Fitting a nanobody to a pyridoxal phosphate homeostasis protein

This site on the pyridoxal phosphate homeostasis protein from Eubacteriales mixed charged side chains on strands with small, often nonpolar residues in nearby loops and helices. Covering such a surface means shielding the greasy parts from water without leaving buried polar groups unpartnered. All structures and binding effects described here were computed, not measured.

Target: MNKCALQSSANEKEDNQLTALIPEANKQREAEIQKAYETLQEDIRQSAVRAGRPADSVRLIAVTKNFGTADIDAILALGHTELGENRVQEMNSKIDYYTERNQLYSWHMIGTLQRNKVRQIVGRVAMIHSVDSLPLLKEIEKRSAEAACVTEVLLQVNISLEESKHGFTSAEIAPLLQKRDKFPHIRFRGLMTMAPHYDDPEQTRPIFRAARLLQEKLSTDLNLPDFDQLSMGMTNDYHQAIEEGSTMLRVGSAIFGSRYQ

Starting nanobody: QVQLVESGGGLVQAGGSLRLSCTASGYDFSIERMAWYRQAPGKERELVAAIIYTGSTSYADSVKGRFTISRDNTKNTVSLQMDSLKPEDTAVYYCNAFVYLRGRPVVFHFWGQGTQVTVSS

Numbering runs sequentially along each chain, without an antibody scheme, and residues belong to the binder unless assigned to the target. Each trial was built on and compared with the incumbent, the best design so far, which stayed in place unless a variant beat it.

1. With Glu32→Ser and Pro105→Lys, the design was expected to be a much weaker binder, and no reliable pose emerged. Glu32 in CDR1 had formed a salt bridge with target Arg187, while Pro105 in CDR3 had rested against target Arg59 and hydrogen-bonded through its backbone to target Arg189. Losing the acid or bringing lysine near arginines could each have been responsible.

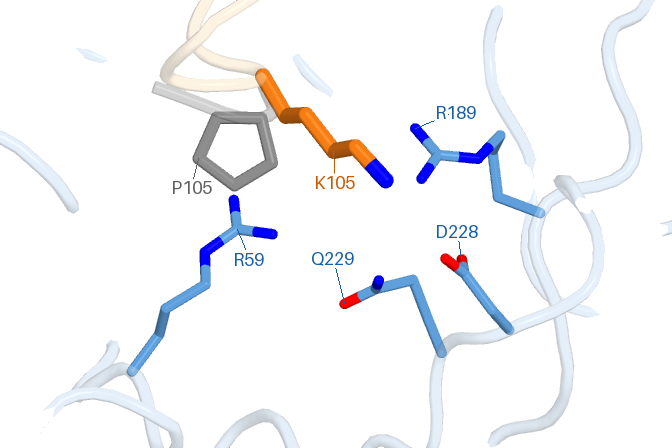
Pro105→Lys near target Arg59 and Arg189, with the old side chain gray, the new one orange and target residues blue. Only one of the repeated predictions is pictured each time, with dashes for its possible hydrogen bonds; only those that persist from model to model count as bonds in the text.

2. Tyr100→Ser alone was expected to give a far weaker binder. This CDR3 tyrosine had hydrogen-bonded to the target's strand residues Glu152 and Arg187, and the variant could not be placed with confidence. Serine kept a hydroxyl but probably lacked the reach to deliver it.

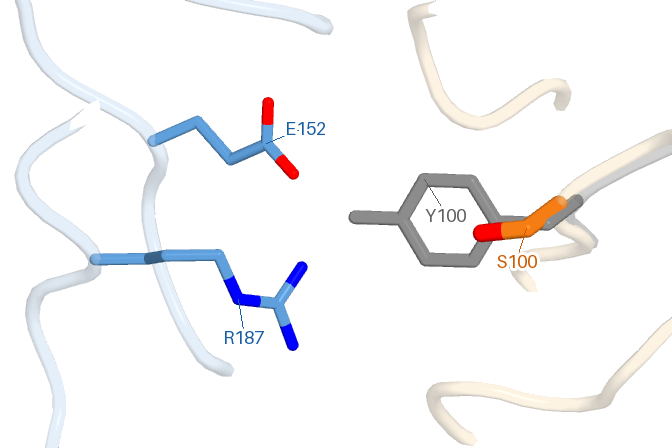
Tyr100→Ser with target Glu152 and Arg187.

3. The CDR2 pair Ala50→Asn and Ser56→Ala made for a much weaker expected binder, with no dependable pose. Ala50 had only grazed target Ala147 and Ala148, and Ser56 had grazed the latter. Such light contacts did not explain the result, although asparagine may have crowded a tight space.

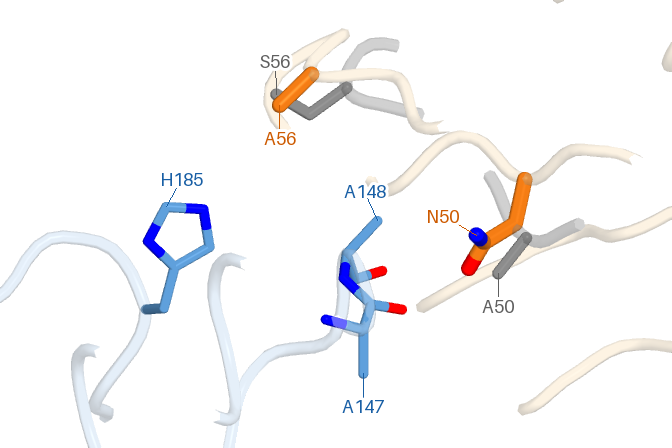
Ala50→Asn and Ser56→Ala near target Ala147, Ala148 and His185.

4. After Thr57→Lys and Arg104→Gln, a far weaker binder was expected, and its placement was uncertain. Thr57 in CDR2 had scarcely reached target Ala148, whereas Arg104 in CDR3 had hydrogen-bonded to target Thr81 in a loop. The shorter, neutral glutamine may have missed that bond, but its effect could not be separated from the lysine's.

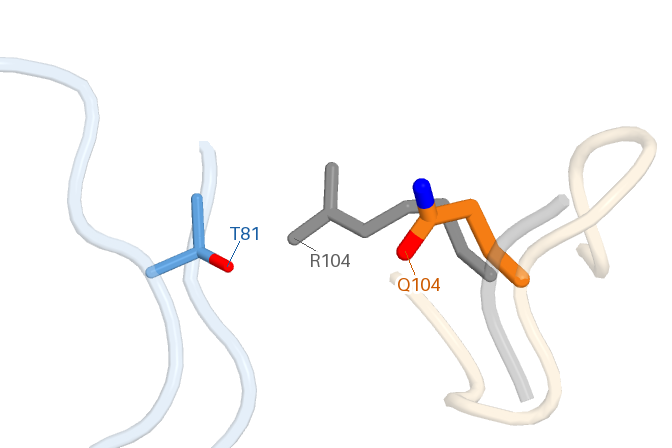
Arg104→Gln beside target Thr81, overlaid on the incumbent's pose.

5. Ile52→Leu with His109→Phe was expected to be a stronger binder and became the incumbent. In CDR2, leucine kept isoleucine's packing against target Ala148 and Cys149 and added target Val150. In CDR3, histidine had lain against target Tyr105 and Arg124, whereas phenylalanine covered the target loop from Gly123 to Ala126. Better nonpolar coverage from either substitution apparently outweighed the loss of backbone hydrogen bonds from Pro105 to target Arg189 and from Val107 to target Ser106.

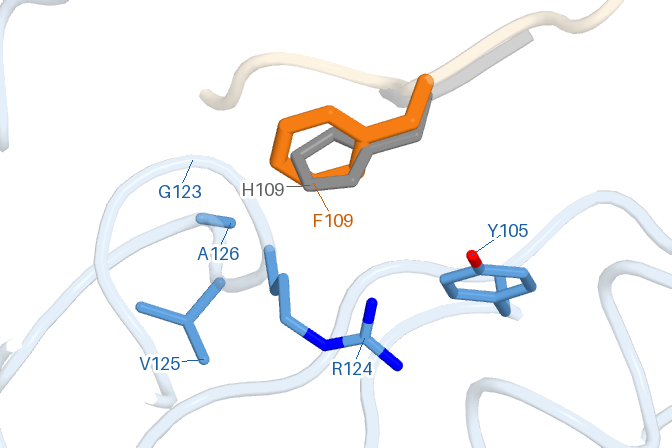
His109→Phe with target Tyr105 and Gly123 through Ala126.

6. Ser58→Ala and Arg102→Ser yielded what was expected to be a much stronger binder, and both were carried forward. Ser58 in CDR2 had hydrogen-bonded to the backbone of target Glu146 and touched target Ala148. Alanine gave up that bond and nestled against target Ala147 and Ala148, where a helix runs into a loop. A methyl plausibly suited this patch better than a hydroxyl. Position 102 in CDR3 made no lasting contact either way, though removing its charge may have contributed.

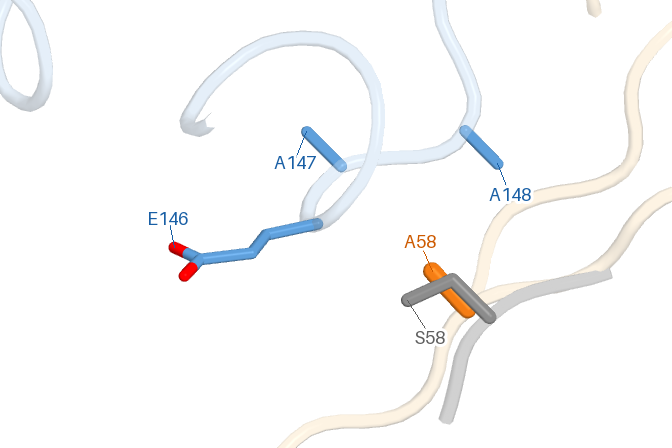
Ser58→Ala with target Glu146, Ala147 and Ala148.

7. On its own, Glu32→Trp was expected to make a far weaker binder. It removed the acid paired with target Arg187, and no trustworthy pose remained. This pointed to the salt bridge as an anchor, although tryptophan's bulk could have added to the damage.

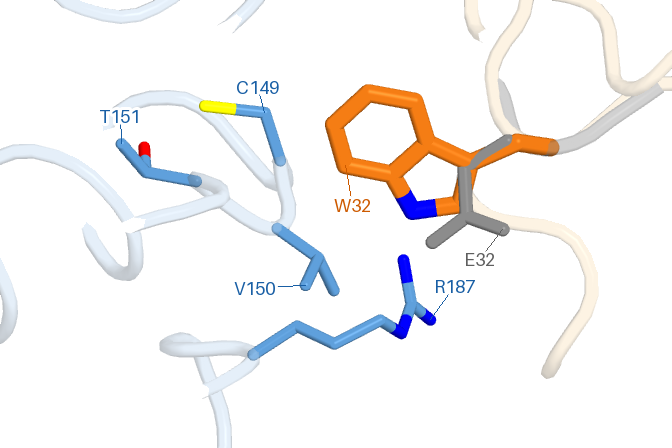
Glu32→Trp near target Cys149, Val150 and Arg187, overlaid on the incumbent's pose.

8. Combining Glu32→Val and Tyr53→Leu produced a much weaker expected binder that lacked a credible pose. Tyr53 in CDR2 had merely brushed target Arg187, so the loss of Glu32's salt bridge to that arginine was the likelier cause. Valine offered no charge to replace it.

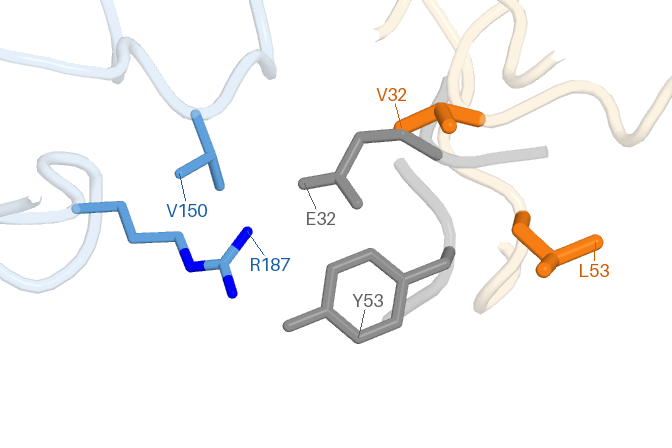
Glu32→Val and Tyr53→Leu near target Val150 and Arg187.

9. The variant with Leu52→Val and Phe108→Trp was expected to be a far weaker binder and could not be positioned reliably. Leu52 had covered target Ala148 through Val150, while Phe108 in CDR3 had sat against target Thr81, Leu104 and Ser106. Both substitutions stayed hydrophobic, so shape was the probable issue: valine may have been too short, or tryptophan too large.

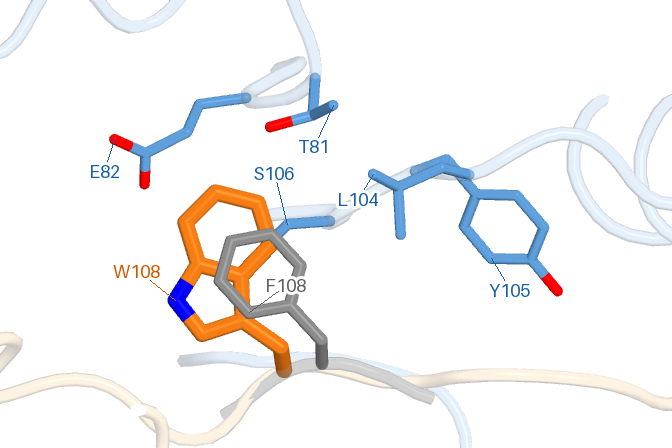
Phe108→Trp with target Thr81, Leu104, Tyr105 and Ser106.

10. Ser56→Glu plus Tyr100→Asp was expected to be a weaker binder. Where serine had hardly met the target, glutamate lay against target His185 and hydrogen-bonded to it. Aspartate, however, kept none of tyrosine's contacts with target Glu152 and Arg187, and Phe98 in CDR3 left target Cys149. The new bond may have softened the loss, but it was never tested alone.

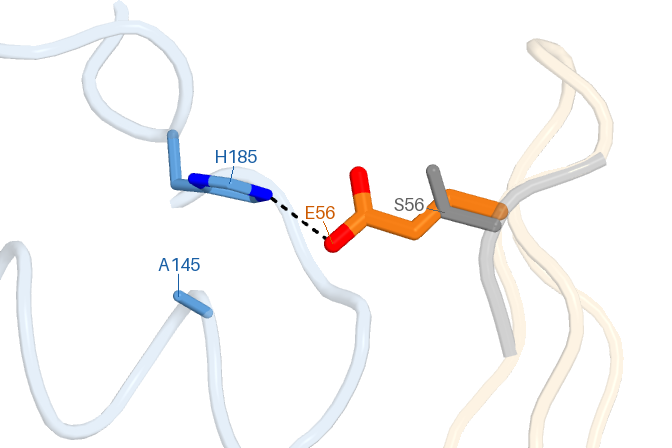
Ser56→Glu near target Ala145 and His185.

11. With Tyr100→Ile and Phe109→Asn, the expectation was a much weaker binder. Isoleucine had no hydroxyl for target Glu152 and Arg187 and made no stable contact. Asparagine touched target Tyr105 instead of the Arg124 to Ala126 loop that phenylalanine had covered. Phe98 and Val107 also lost packing, suggesting that CDR3 had loosened more widely.

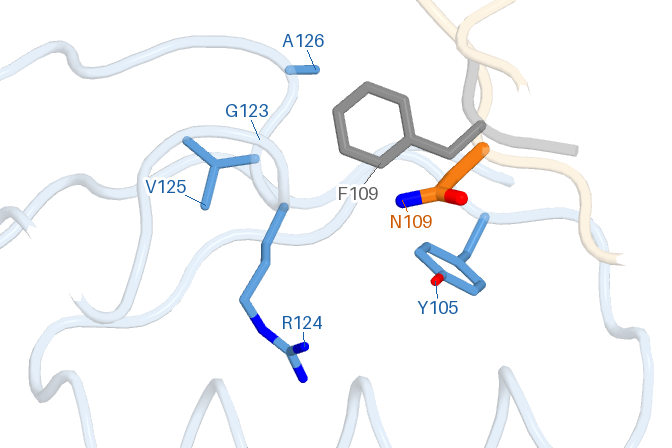
Phe109→Asn with target Tyr105 and Gly123 through Ala126.

12. Tyr100→His together with Phe108→Leu was expected to give a far weaker binder. Histidine, though aromatic and polar, only skimmed target Glu152 and Arg187, presumably because it was too short. Leucine retained target Thr81 and Leu104 but lost target Ser106. New hydrogen bonds from the Pro105 backbone to target Arg59 and from framework Trp111 to target Tyr105 evidently did not compensate.

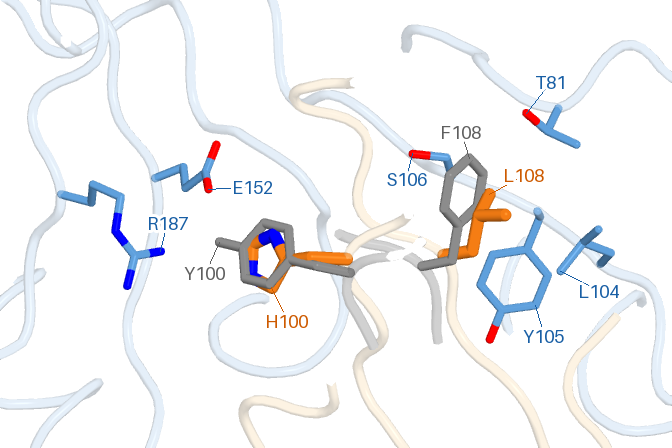
Phe108→Leu and Tyr100→His with target Thr81, Leu104, Ser106, Glu152 and Arg187.

13. Arg33→Ser and Phe109→Arg left a design expected to be a much weaker binder, with no convincing pose. Arg33 in CDR1 had hydrogen-bonded to the backbone of target Ala147 and Ala148 and leaned on target Cys149, a span serine was unlikely to match. Arginine at 109 would also have put positive charge near target Arg124. Either could have accounted for the result.

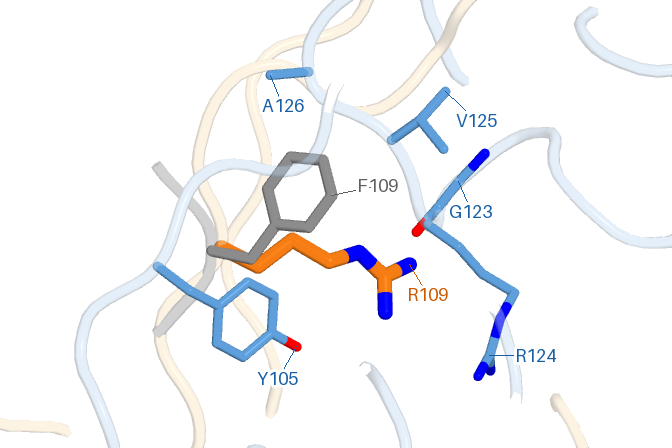
Phe109→Arg near target Gly123 through Ala126, overlaid on the incumbent's pose.

14. The single substitution Val106→Ser was expected to make a stronger binder and was kept. This CDR3 valine had packed against target Ala126, whereas serine hydrogen-bonded to the target's strand residues Arg59 and Glu82. A hydroxyl can both accept and donate, which suited that oppositely charged pair. The gain seemed to outweigh the packing lost by Phe108 on target Ser106 and by Phe109 on target Ala126.

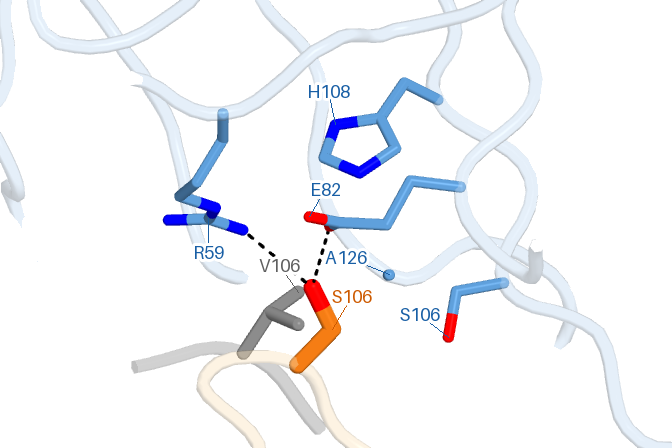
Val106→Ser with target Arg59, Glu82 and Ala126.

15. Phe98→Arg, paired with the reversion Ser102→Arg, gave a far weaker expected binder. Phe98 had packed against target Gly123 and Cys149. Its replacement hydrogen-bonded to the backbone of target Val150 but sat close to target Arg187, so repulsion and lost packing were plausible costs. Arg102 again found no steady partner, though its charge could have mattered.

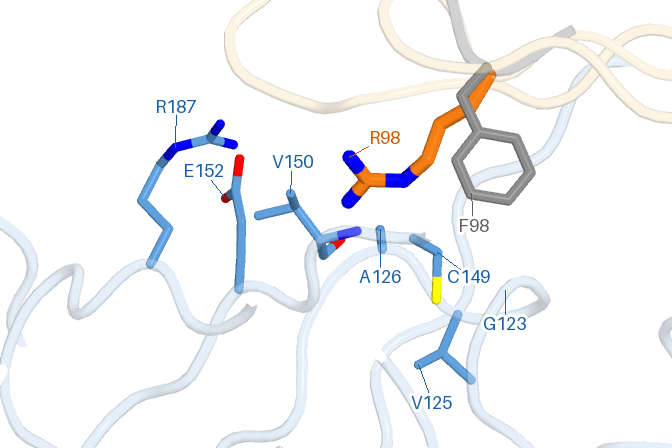
Phe98→Arg with target Gly123, Cys149, Val150 and Arg187.

16. The design carrying Phe98→Tyr and Phe110→Thr was expected to be a much weaker binder. Its pose moved, and neither new residue held a contact. Phe110 in CDR3 had been only lightly against target Leu104, while Phe98 had been seated on target Gly123 and Cys149. That seat may have had no room for a hydroxyl, but threonine could also have unsettled the loop.

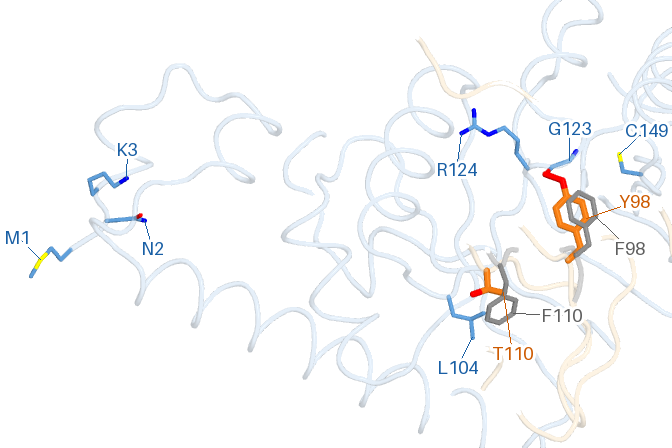
Phe98→Tyr and Phe110→Thr near target Leu104, Gly123 and Cys149.

17. Glu32→Gly with Ser106→Asn was expected to be a far weaker binder. Glycine gave up the salt bridge to target Arg187, and asparagine kept serine's bond to target Arg59 but not to target Glu82. The binder shifted, and Tyr100 traded target Glu152 and Arg187 for target Val150. This suggested that Glu32 had helped hold the tyrosine in register, although the asparagine may have shared the blame.

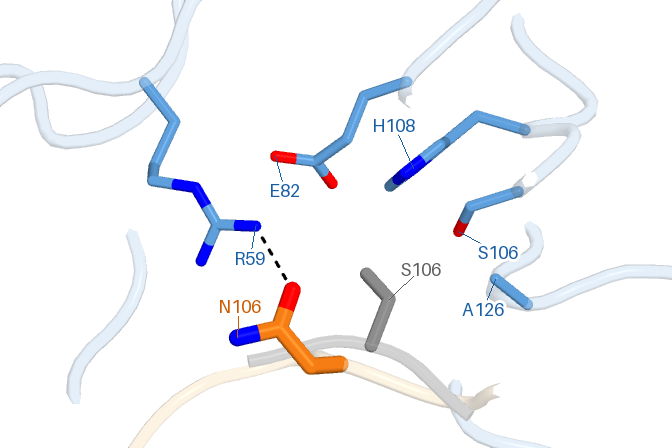
Ser106→Asn with target Arg59 and Glu82.

The best design overall came from trial 14 and carried Ile52→Leu, Ser58→Ala, Arg102→Ser, Val106→Ser and His109→Phe. It was expected to be a much stronger binder than the starting nanobody, and its interface was modelled with confidence.

Final nanobody: QVQLVESGGGLVQAGGSLRLSCTASGYDFSIERMAWYRQAPGKERELVAAILYTGSTAYADSVKGRFTISRDNTKNTVSLQMDSLKPEDTAVYYCNAFVYLSGRPSVFFFWGQGTQVTVSS

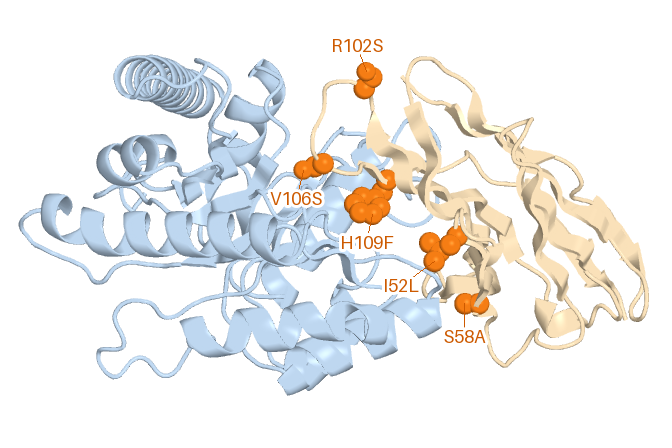
The final complex, with the target pale blue, the binder pale orange and side chains that differ from the start as orange spheres.

The predictions favored precise polar partners for the target's charged strands: an acid at 32 for target Arg187, a long tyrosine at 100 for target Glu152 and Arg187, and a small hydroxyl at 106 for target Arg59 and Glu82. These positions had the clearest evidence, since each was also changed alone. Arg33 and Arg104 added hydrogen bonds to the target's Ala147 and Ala148 backbone and to its Thr81.

Elsewhere, on evidence from paired substitutions, the predictions favored well-fitted nonpolar side chains. Leu52 and Ala58 covered the target's Ala147 to Val150 stretch, Phe98 and Phe109 met its Gly123 loop, and Phe108 lay against its Thr81, Leu104 and Tyr105. The changes to avoid were removing the acid at 32, shortening Tyr100, resizing Phe108, making Phe98 or Phe109 polar, and adding positive charge beside the target's arginines.